A binder at this site has to cover exposed methionine, leucine and phenylalanine side chains while accommodating the arginines and glutamates among them, whose charges are costly to take out of water. This mixed surface of helices and loops belongs to a DUF1488 domain-containing protein from Hyphomicrobiales, and the binder is a nanobody. All structures and binding effects described here are computed, not measured.

Target sequence: MKLEAIETNYTDVLDGVAFSMGCAGMRVVVIVTNEALVRMGLPMEDARRDPFLKEHLPLWQEIASAKFERGNYENRGSRVRILPRDLALVQFSRAS

Starting nanobody, numbered sequentially rather than by an antibody scheme: QVQLQESGGGLVQAGGSLRLSCAASGSIYRLPWFGWYRQAPGKEREQVAGILGLLVTNYADSVKGRFTISRDNDTVYLQMNSLKPEDTAVYYCAAMSPRDLVRRDKPDYWGQGTQVTVSS

Predicted structure:
């Protein structure tokens, strides 16, 4: 089963930020933990925070999908948590 | 508009060390990925190191254990130890947007390069 991008907004939660993805018509909550945000370089300035989150959404979606496909989820599949160690799931580019 | 500027290149004897720096400017938000590439005369440009966020790194097999990429905000470093003549090349700093990473595209942003020459 694959996660699909859906129309979503970020919501602040106790341990990070949350957004939604879909799977077979069901909503799956993705939480990017505070520690993962910090490791990714979350700006300290409030004015730079929302642009940072918006621009990184595709990365968070890619990581969440990879974890979901491996069965690495919570709450019987309705929640995926992105931890600092999960950042290694992003493979970077090749030489130009 | 993002601009990348490398510094720290030069001439060094085999077995020596150099530290390259790359200053990024012009970004409204922090770019997620930086890398170092190198190109020797007559060869294709190759990636030697990458860093995702502040701490997630990877390396080409030819430099593992000798080179270390690190990042402090929008400044990226490459510590090169135990240098060999085959490390002689122009070294380039590069950066990717989140979309480039997901699509596995080549970096959008490149520096102008800094020469590293390792004599035997």
């Amino acid at each position: 089963m694959k996660l699909e991008a859906i129309e979503t907004n970020y919501t602040d939660v106790l341990d990070g930020v949350a957004f939604s993805m879909g799977c077979a018509g069901m909503r799956v909550v993705v939480i990017v933990t505070n520690e993962a945000l910090v490791r990714m370089g979350l700006p300290m300035e409030d004015a730079r925070r929302d642009p940072f989150l918006k621009e990184h959404l595709p990365l968070w979606q890619e990581i969440a999908s990879a974890k979901f496909e491996r069965g690495n989820y919570e709450n019987r599949g309705s929640r995926v948590r992105i931890l600092p160690r999960d950042l290694a799931l992003v493979q970077f580019s090749r030489a130009s | 508009q993002v601009q990348l500027q490398e510094s720290g290149g030069g001439l060094v004897q085999a077995g020596g060390s150099l530290r390259l720096s790359c200053a990024a400017s012009g970004s409204i938000y922090r770019l997620p990925w930086f890398g170092w590439y190198r190109q020797a005369p007559g060869k294709e440009r190759e990636q030697v190191a990458g860093i995702l966020g502040l701490l997630v790194t990877n390396y080409a097999d030819s430099v593992k254990g000798r080179f270390t990429i690190s990042r402090d905000n929008d400044t990226v470093y490459l510590q090169m130890n135990s240098l060999k003549p085959e490390d002689t090349a122009v070294y380039y700093c590069a950066a990717m947007s989140p979309r480039d990473l997901v699509r596995r595209d080549k970096p959008d942003y490149w520096g102008q390069g800094t020469q590293v020459t390792v004599s035997s």

At the start, CDR1 lies against the target's Pro51, Phe52, Glu55 and His56. CDR2 covers target residues Arg39 to Gly41, along with Leu87 and Val90, and CDR3 reaches the target's Pro58, Leu59 and Phe92. Each candidate is made from the running best and compared with it, and mutations carry forward only when it ranks higher.

P32E replaces a CDR1 proline that rests on the target's His56 and Leu59. Predicted binding is weaker. The model cannot place this candidate reliably, but a longer, charged side chain probably fits poorly beside the leucine.

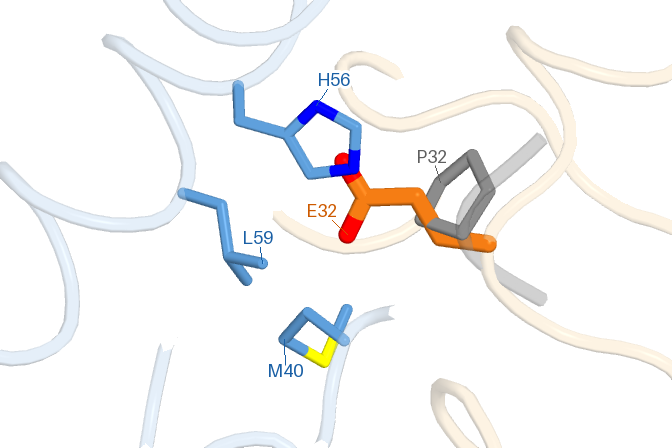
P32E beside target Met40, His56 and Leu59, with the old side chain gray, the new one orange and target residues blue. Here and below, any dashes link polar atoms that lie close in one sampled model; the text counts only contacts that most of the models share.

R104F changes a CDR3 arginine that only grazes the target's Gln91. The candidate ranks about the same and is not kept. Its placement is uncertain, with no sign that an aromatic ring adds anything here.

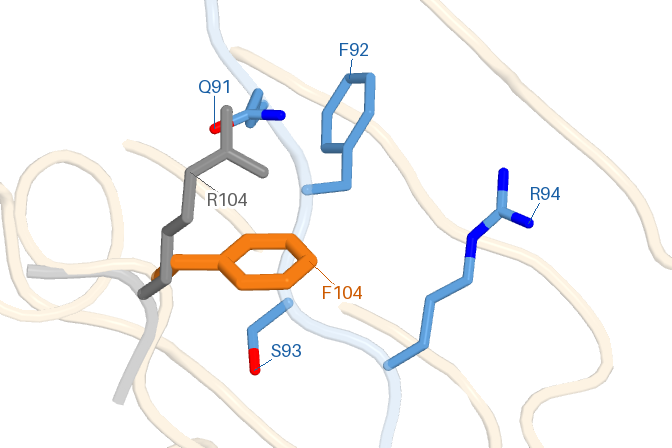
R104F near target Gln91, Phe92, Ser93 and Arg94.

G53E adds a side chain to a CDR2 glycine in faint contact with the target's Arg39 and Met40. The mutation is predicted to destabilize the complex. No dependable structure emerges. Despite the nearby positive charge, the loop may need glycine's small size or backbone freedom.

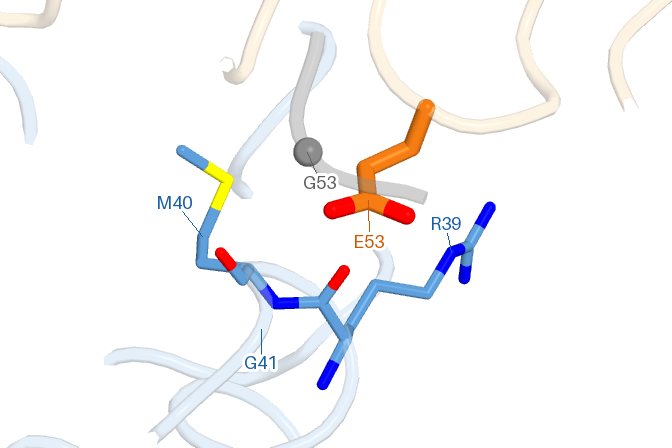
G53E beside target Arg39, Met40 and Gly41.

R99K exchanges one positive residue for another at a CDR3 position with no lasting target contact. Predicted binding is essentially unchanged, so arginine stays. The new geometry is unresolved, though a conservative change outside the contact surface might well matter little.

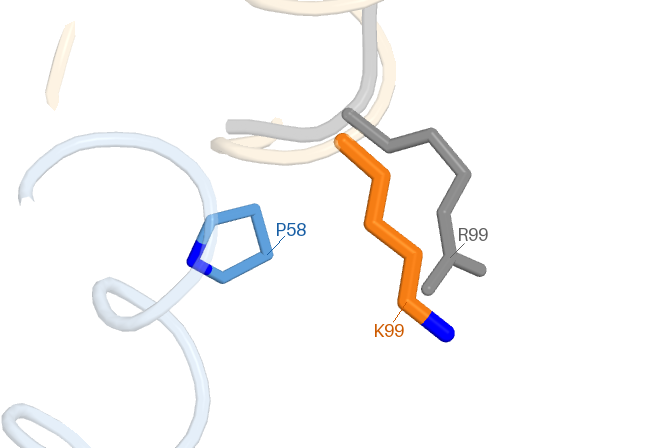
R99K near target Pro58.

I28T+W33R+L101A alters three binder residues: Ile28 brushes the target's Arg48, Trp33 lies on its Phe92, and Leu101 touches both its Leu59 and Phe92. This candidate is less likely to bind, by the model, and has no reliable pose. Stripping nonpolar cover from the target's Phe92 could be responsible, but the three effects cannot be separated.

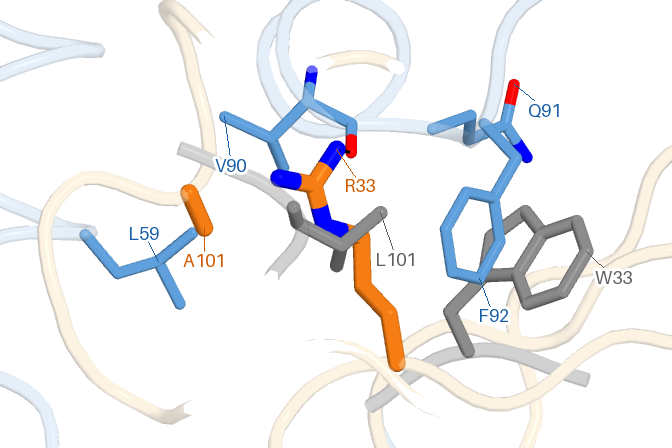
L101A and W33R with target Leu59, Val90 and Phe92.

P32L+L54T+R104Y touches all three loops. Binder Pro32 sits on the target's His56 and Leu59, and binder Arg104 skims its Gln91. Binder Leu54 meets the target's Gly41 and makes a backbone-to-backbone hydrogen bond with its Arg39. The combination ranks lower. With no trustworthy structure, crowding at binder position 32 is only one possible cause.

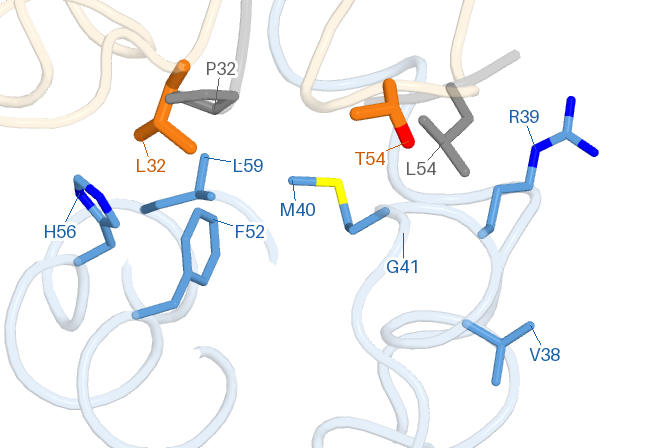
P32L and L54T with target Arg39, Gly41, His56 and Leu59.

In L52I+R104S+K106R, the main contact at stake is binder Leu52, nestled among the target's Met40, Leu87 and Val90. Binder Arg104 hardly reaches the target's Gln91, and binder Lys106 has no steady partner. The set is expected to reduce affinity. Its contacts cannot be assigned, although altered branching at position 52 is a plausible cause.

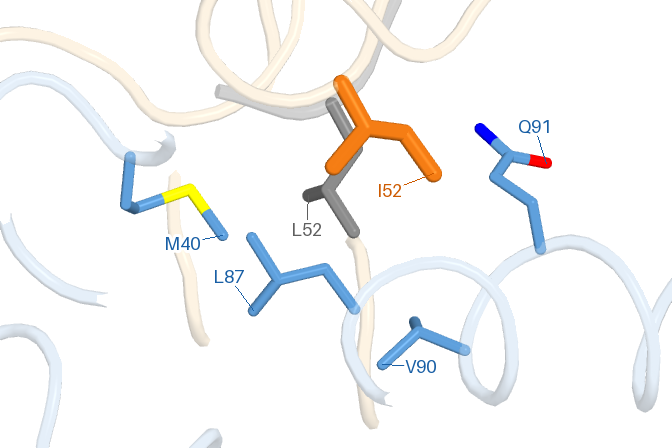
L52I among target Met40, Leu87 and Val90.

P32Y puts an aromatic ring where the binder's proline meets the target's His56 and Leu59. It ranks lower, and no convincing bound arrangement is found. Glutamate, leucine and tyrosine differ in chemistry but are all larger than proline, which suggests a shortage of room.

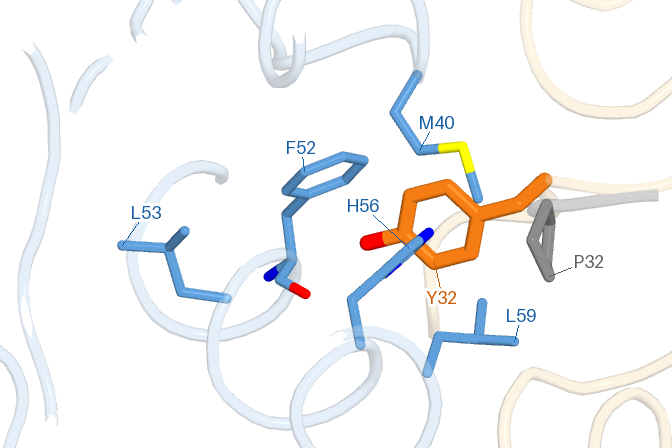
P32Y laid onto the earlier design's pose, near target Met40, Phe52, His56 and Leu59.

P98R replaces a CDR3 proline lying against the target's Glu55, His56 and Leu59. The mutation is predicted to destabilize the complex, and the pose is uncertain. Arginine could in principle pair with the glutamate, but a compact ring that also restrains the loop may be worth more.

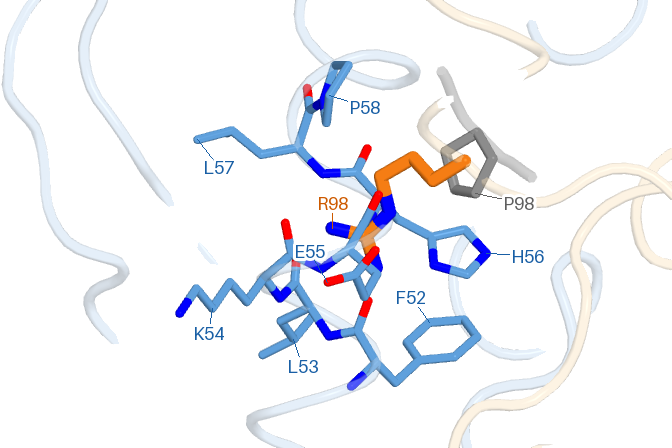
P98R laid onto the earlier design's pose, near target Glu55, His56 and Pro58.

P32A leaves a methyl group in place of the proline ring that contacts the target's His56 and Leu59. Predicted binding is much stronger, and this becomes the running best. Alanine only lightly touches the target's Met40, His56 and Leu59. Nearby, binder Arg30 gives up its packing and hydrogen bond with target Gly41 and moves against target Glu55, which binder Tyr29 leaves. A small residue without proline's backbone constraint probably lets CDR1 settle differently.

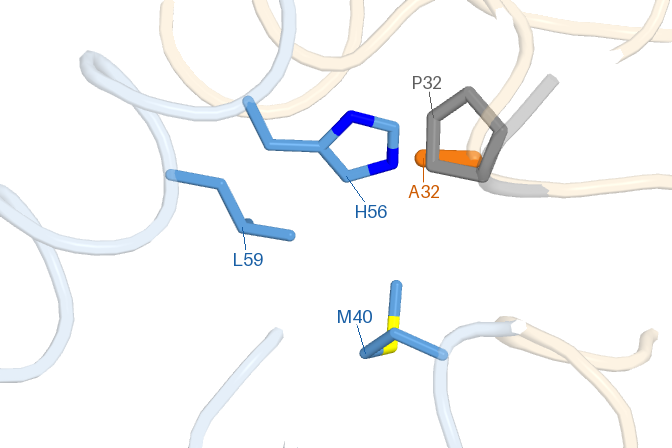
P32A beside target Met40, His56 and Leu59.

I28T makes a CDR1 residue more polar at a position that now has no persistent target contact. The candidate ranks far lower. Threonine also finds no steady partner, yet the binder shifts on the target. Direct contacts do not explain this, and isoleucine may instead support the loop's shape.

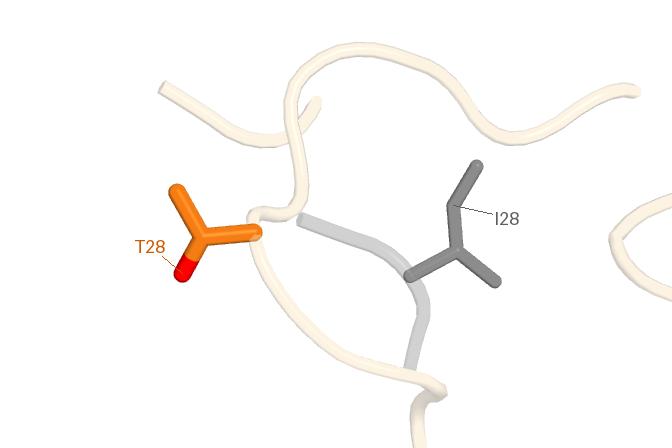
I28T with the old binder laid onto the new pose and no target residue close enough to draw.

V56I adds one carbon to a CDR2 side chain resting on the target's Leu87. By the model, this candidate is far less likely to bind. It has no dependable pose, so contacts cannot explain why so small a change costs so much.

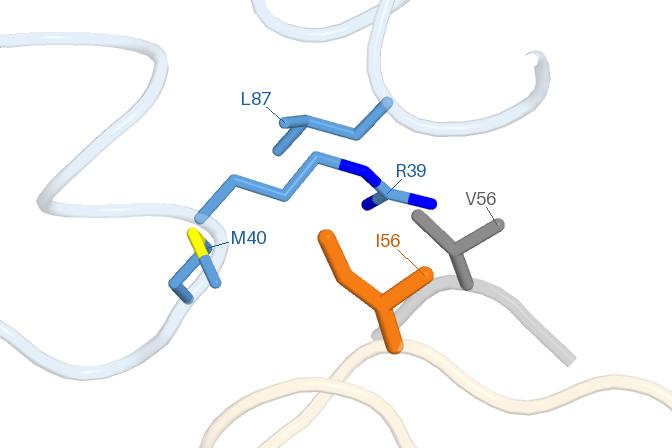
V56I near target Arg39, Met40 and Leu87.

L55D puts an acid in place of a CDR2 leucine that leans on the target's Arg39. The mutation is expected to enhance affinity and joins P32A in the running best. The aspartate forms a salt bridge with that arginine, and binder Leu54 now packs against it too. Pairing the charge probably suits this spot better than covering it with hydrocarbon.

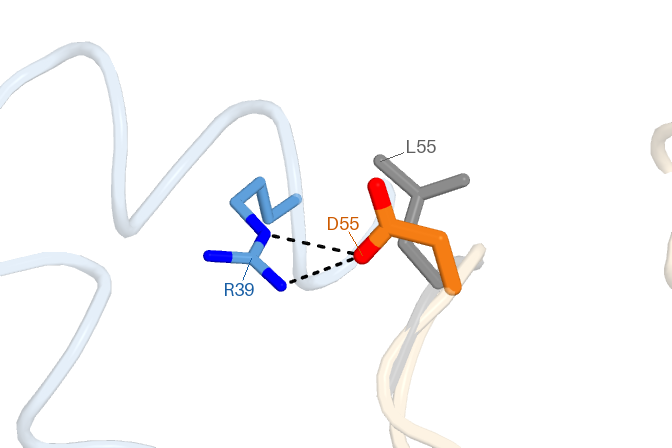
L55D beside target Arg39.

Y29S+R30Y+V102F redistributes the binder's aromatic rings. Its Tyr29 currently lies across target Arg48, Pro51 and Phe52, its Arg30 forms a salt bridge with target Glu55, and its Val102 contacts target Pro58, Leu59 and Glu62. Predicted binding is weaker. Ser29 loses steady contact, while the new Tyr30 spreads over target Pro43, Pro51, Phe52, Glu55 and His56 and hydrogen-bonds to the backbone of target Arg48. The new Phe102 reaches target Leu59, Glu62 and Val90, and binder Arg99 takes over the salt bridge. These gains may not repay the loss of the original CDR1 arrangement, though no single mutation can be blamed.

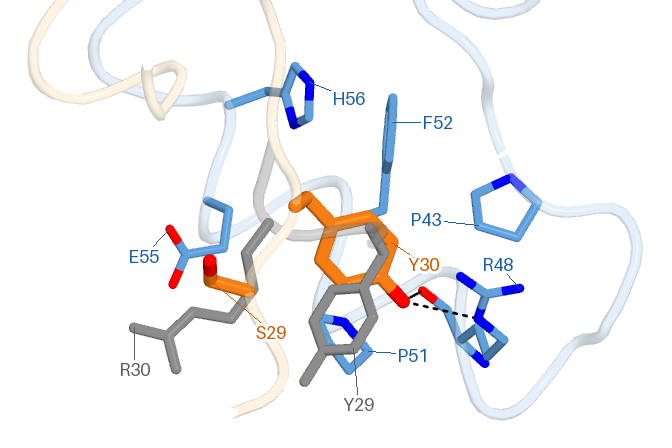
R30Y and Y29S with target Arg48, Pro51, Phe52 and Glu55.

L31I+W33T+L101V introduces three beta-branched residues. Beforehand, binder Leu31 grazes target His56, binder Trp33 rests on target Phe92, and binder Leu101 touches target Val90. The set is predicted to stabilize the complex, and all three carry forward. Ile31 keeps the light contact, while Thr33 and Val101 both meet the target's Phe92. Binder Asp55 and Val56 gain packing against target Arg39, as does framework Gln47 against target Ser93. Smaller side chains around the phenylalanine may allow closer seating, but the credit belongs to the group.

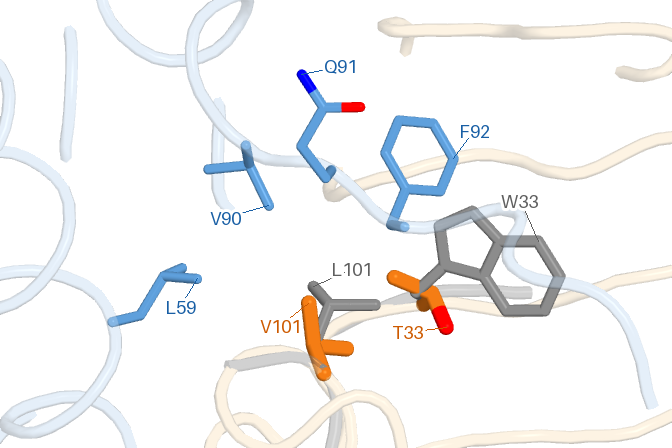
L101V and W33T with target Leu59, Val90 and Phe92.

V56I returns in this new background, where the valine touches the target's Arg39 as well as Leu87. Predicted affinity hardly moves, and valine is retained. Isoleucine keeps both partners, so its earlier penalty appears to depend on the surrounding sequence.

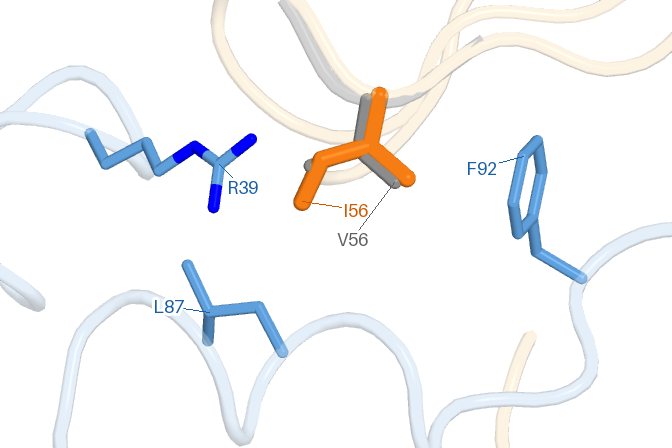
V56I near target Arg39, Leu87 and Phe92.

R99M removes the charge from a CDR3 residue with no stable hold on the target. The candidate ranks level with the running best and is not adopted. Methionine reaches the target's Pro58, and hydrogen bonds appear from the binder's Ile31 backbone to target His56 and from its Gln47 to the backbone of target Arg94. These added contacts apparently bring little net benefit.

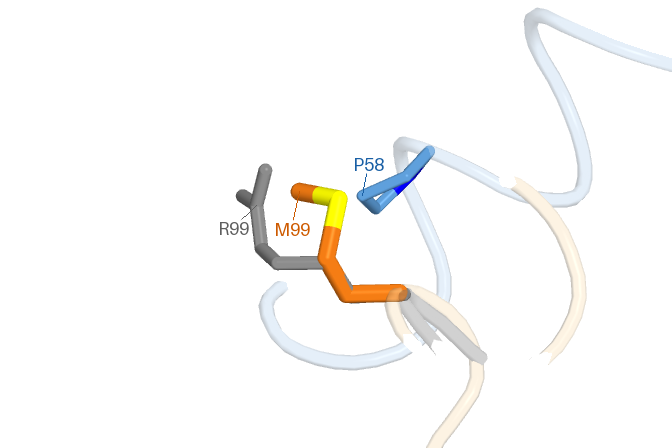
R99M near target Pro58.

L52I, now alone, moves the branch point of a CDR2 side chain surrounded by the target's Met40, Leu87, Val90 and Phe92. It is expected to reduce affinity sharply. Isoleucine loses Leu87 but keeps the others. Binder Gln47 and Asn58 lose their interactions with target Ser93, and binder Val101 leaves target Phe92. New contacts from binder Tyr37 to target Ala95 and from the binder's Asp105 backbone to target Ser93 do not compensate. Leucine's shape seems to keep this whole region in register.

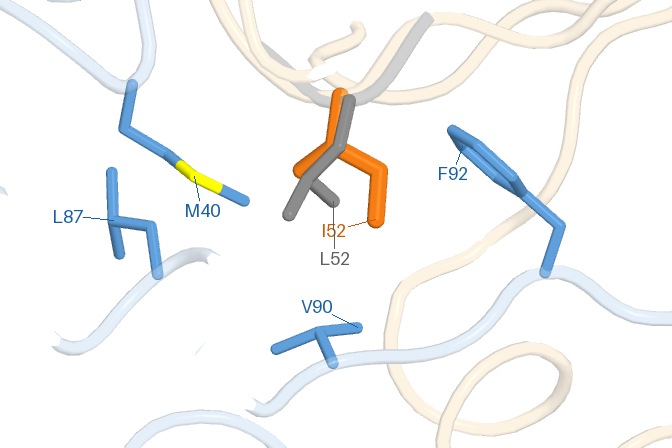
L52I among target Met40, Leu87, Val90 and Phe92.

I28T+V56I+D105E changes two binder residues without steady partners, Ile28 and Asp105, along with the valine on the target's Arg39 and Leu87. The candidate ranks lower. Thr28 brushes target Arg48 and Pro51, Ile56 keeps the valine's partners, and Glu105 remains free. Binder Ser27 and Tyr29 gain contacts, but its Arg30, Leu52 and Asp55 lose packing on target Glu55, Leu87 and Arg39, respectively. I28T is a reasonable suspect given its earlier result, although it is not isolated here.

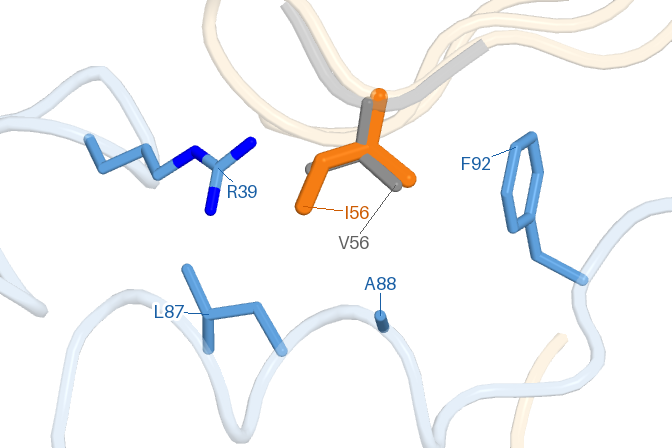
V56I with target Arg39, Leu87, Ala88 and Phe92.

The best design overall carries L31I+P32A+W33T+L55D+L101V. It ranks far higher than the starting nanobody, and its interface is modelled with confidence.

Final sequence: QVQLQESGGGLVQAGGSLRLSCAASGSIYRIATFGWYRQAPGKEREQVAGILGLDVTNYADSVKGRFTISRDNDTVYLQMNSLKPEDTAVYYCAAMSPRDVVRRDKPDYWGQGTQVTVSS

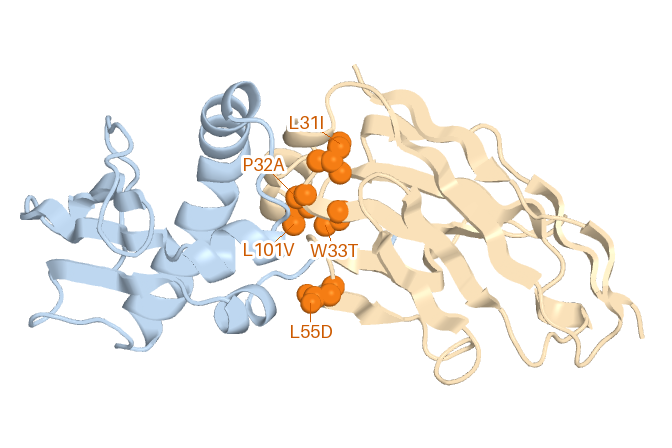
The whole final complex, with the target pale blue, the binder pale orange and side chains that differ from the start as orange spheres.

Against this target, the predictions favor closely fitted nonpolar contacts with a charge pair beside them. In CDR2, that means leucine at 52 for the target's Met40, Leu87, Val90 and Phe92, and aspartate at 55 for its Arg39, supported by the binder's Leu54 backbone and Val56. Binder Asn58 holds the target's Phe92 and Ser93, and compact Thr33 and Val101, favored as a set with Ile31, also meet that phenylalanine. Along the target's helical stretch from Arg48 to Glu62, the preferred binder keeps Tyr29, Arg30, Pro98 and Val102, with a small alanine at 32.

The predictions disfavor larger side chains at binder position 32, glutamate in place of Gly53, and arginine in place of Pro98. They also argue against assuming that a mild mutation is safe: L52I and I28T each carry a large predicted penalty, and V56I is neutral at best. Extra contacts alone, such as those from methionine at binder position 99, are not enough to strengthen predicted binding.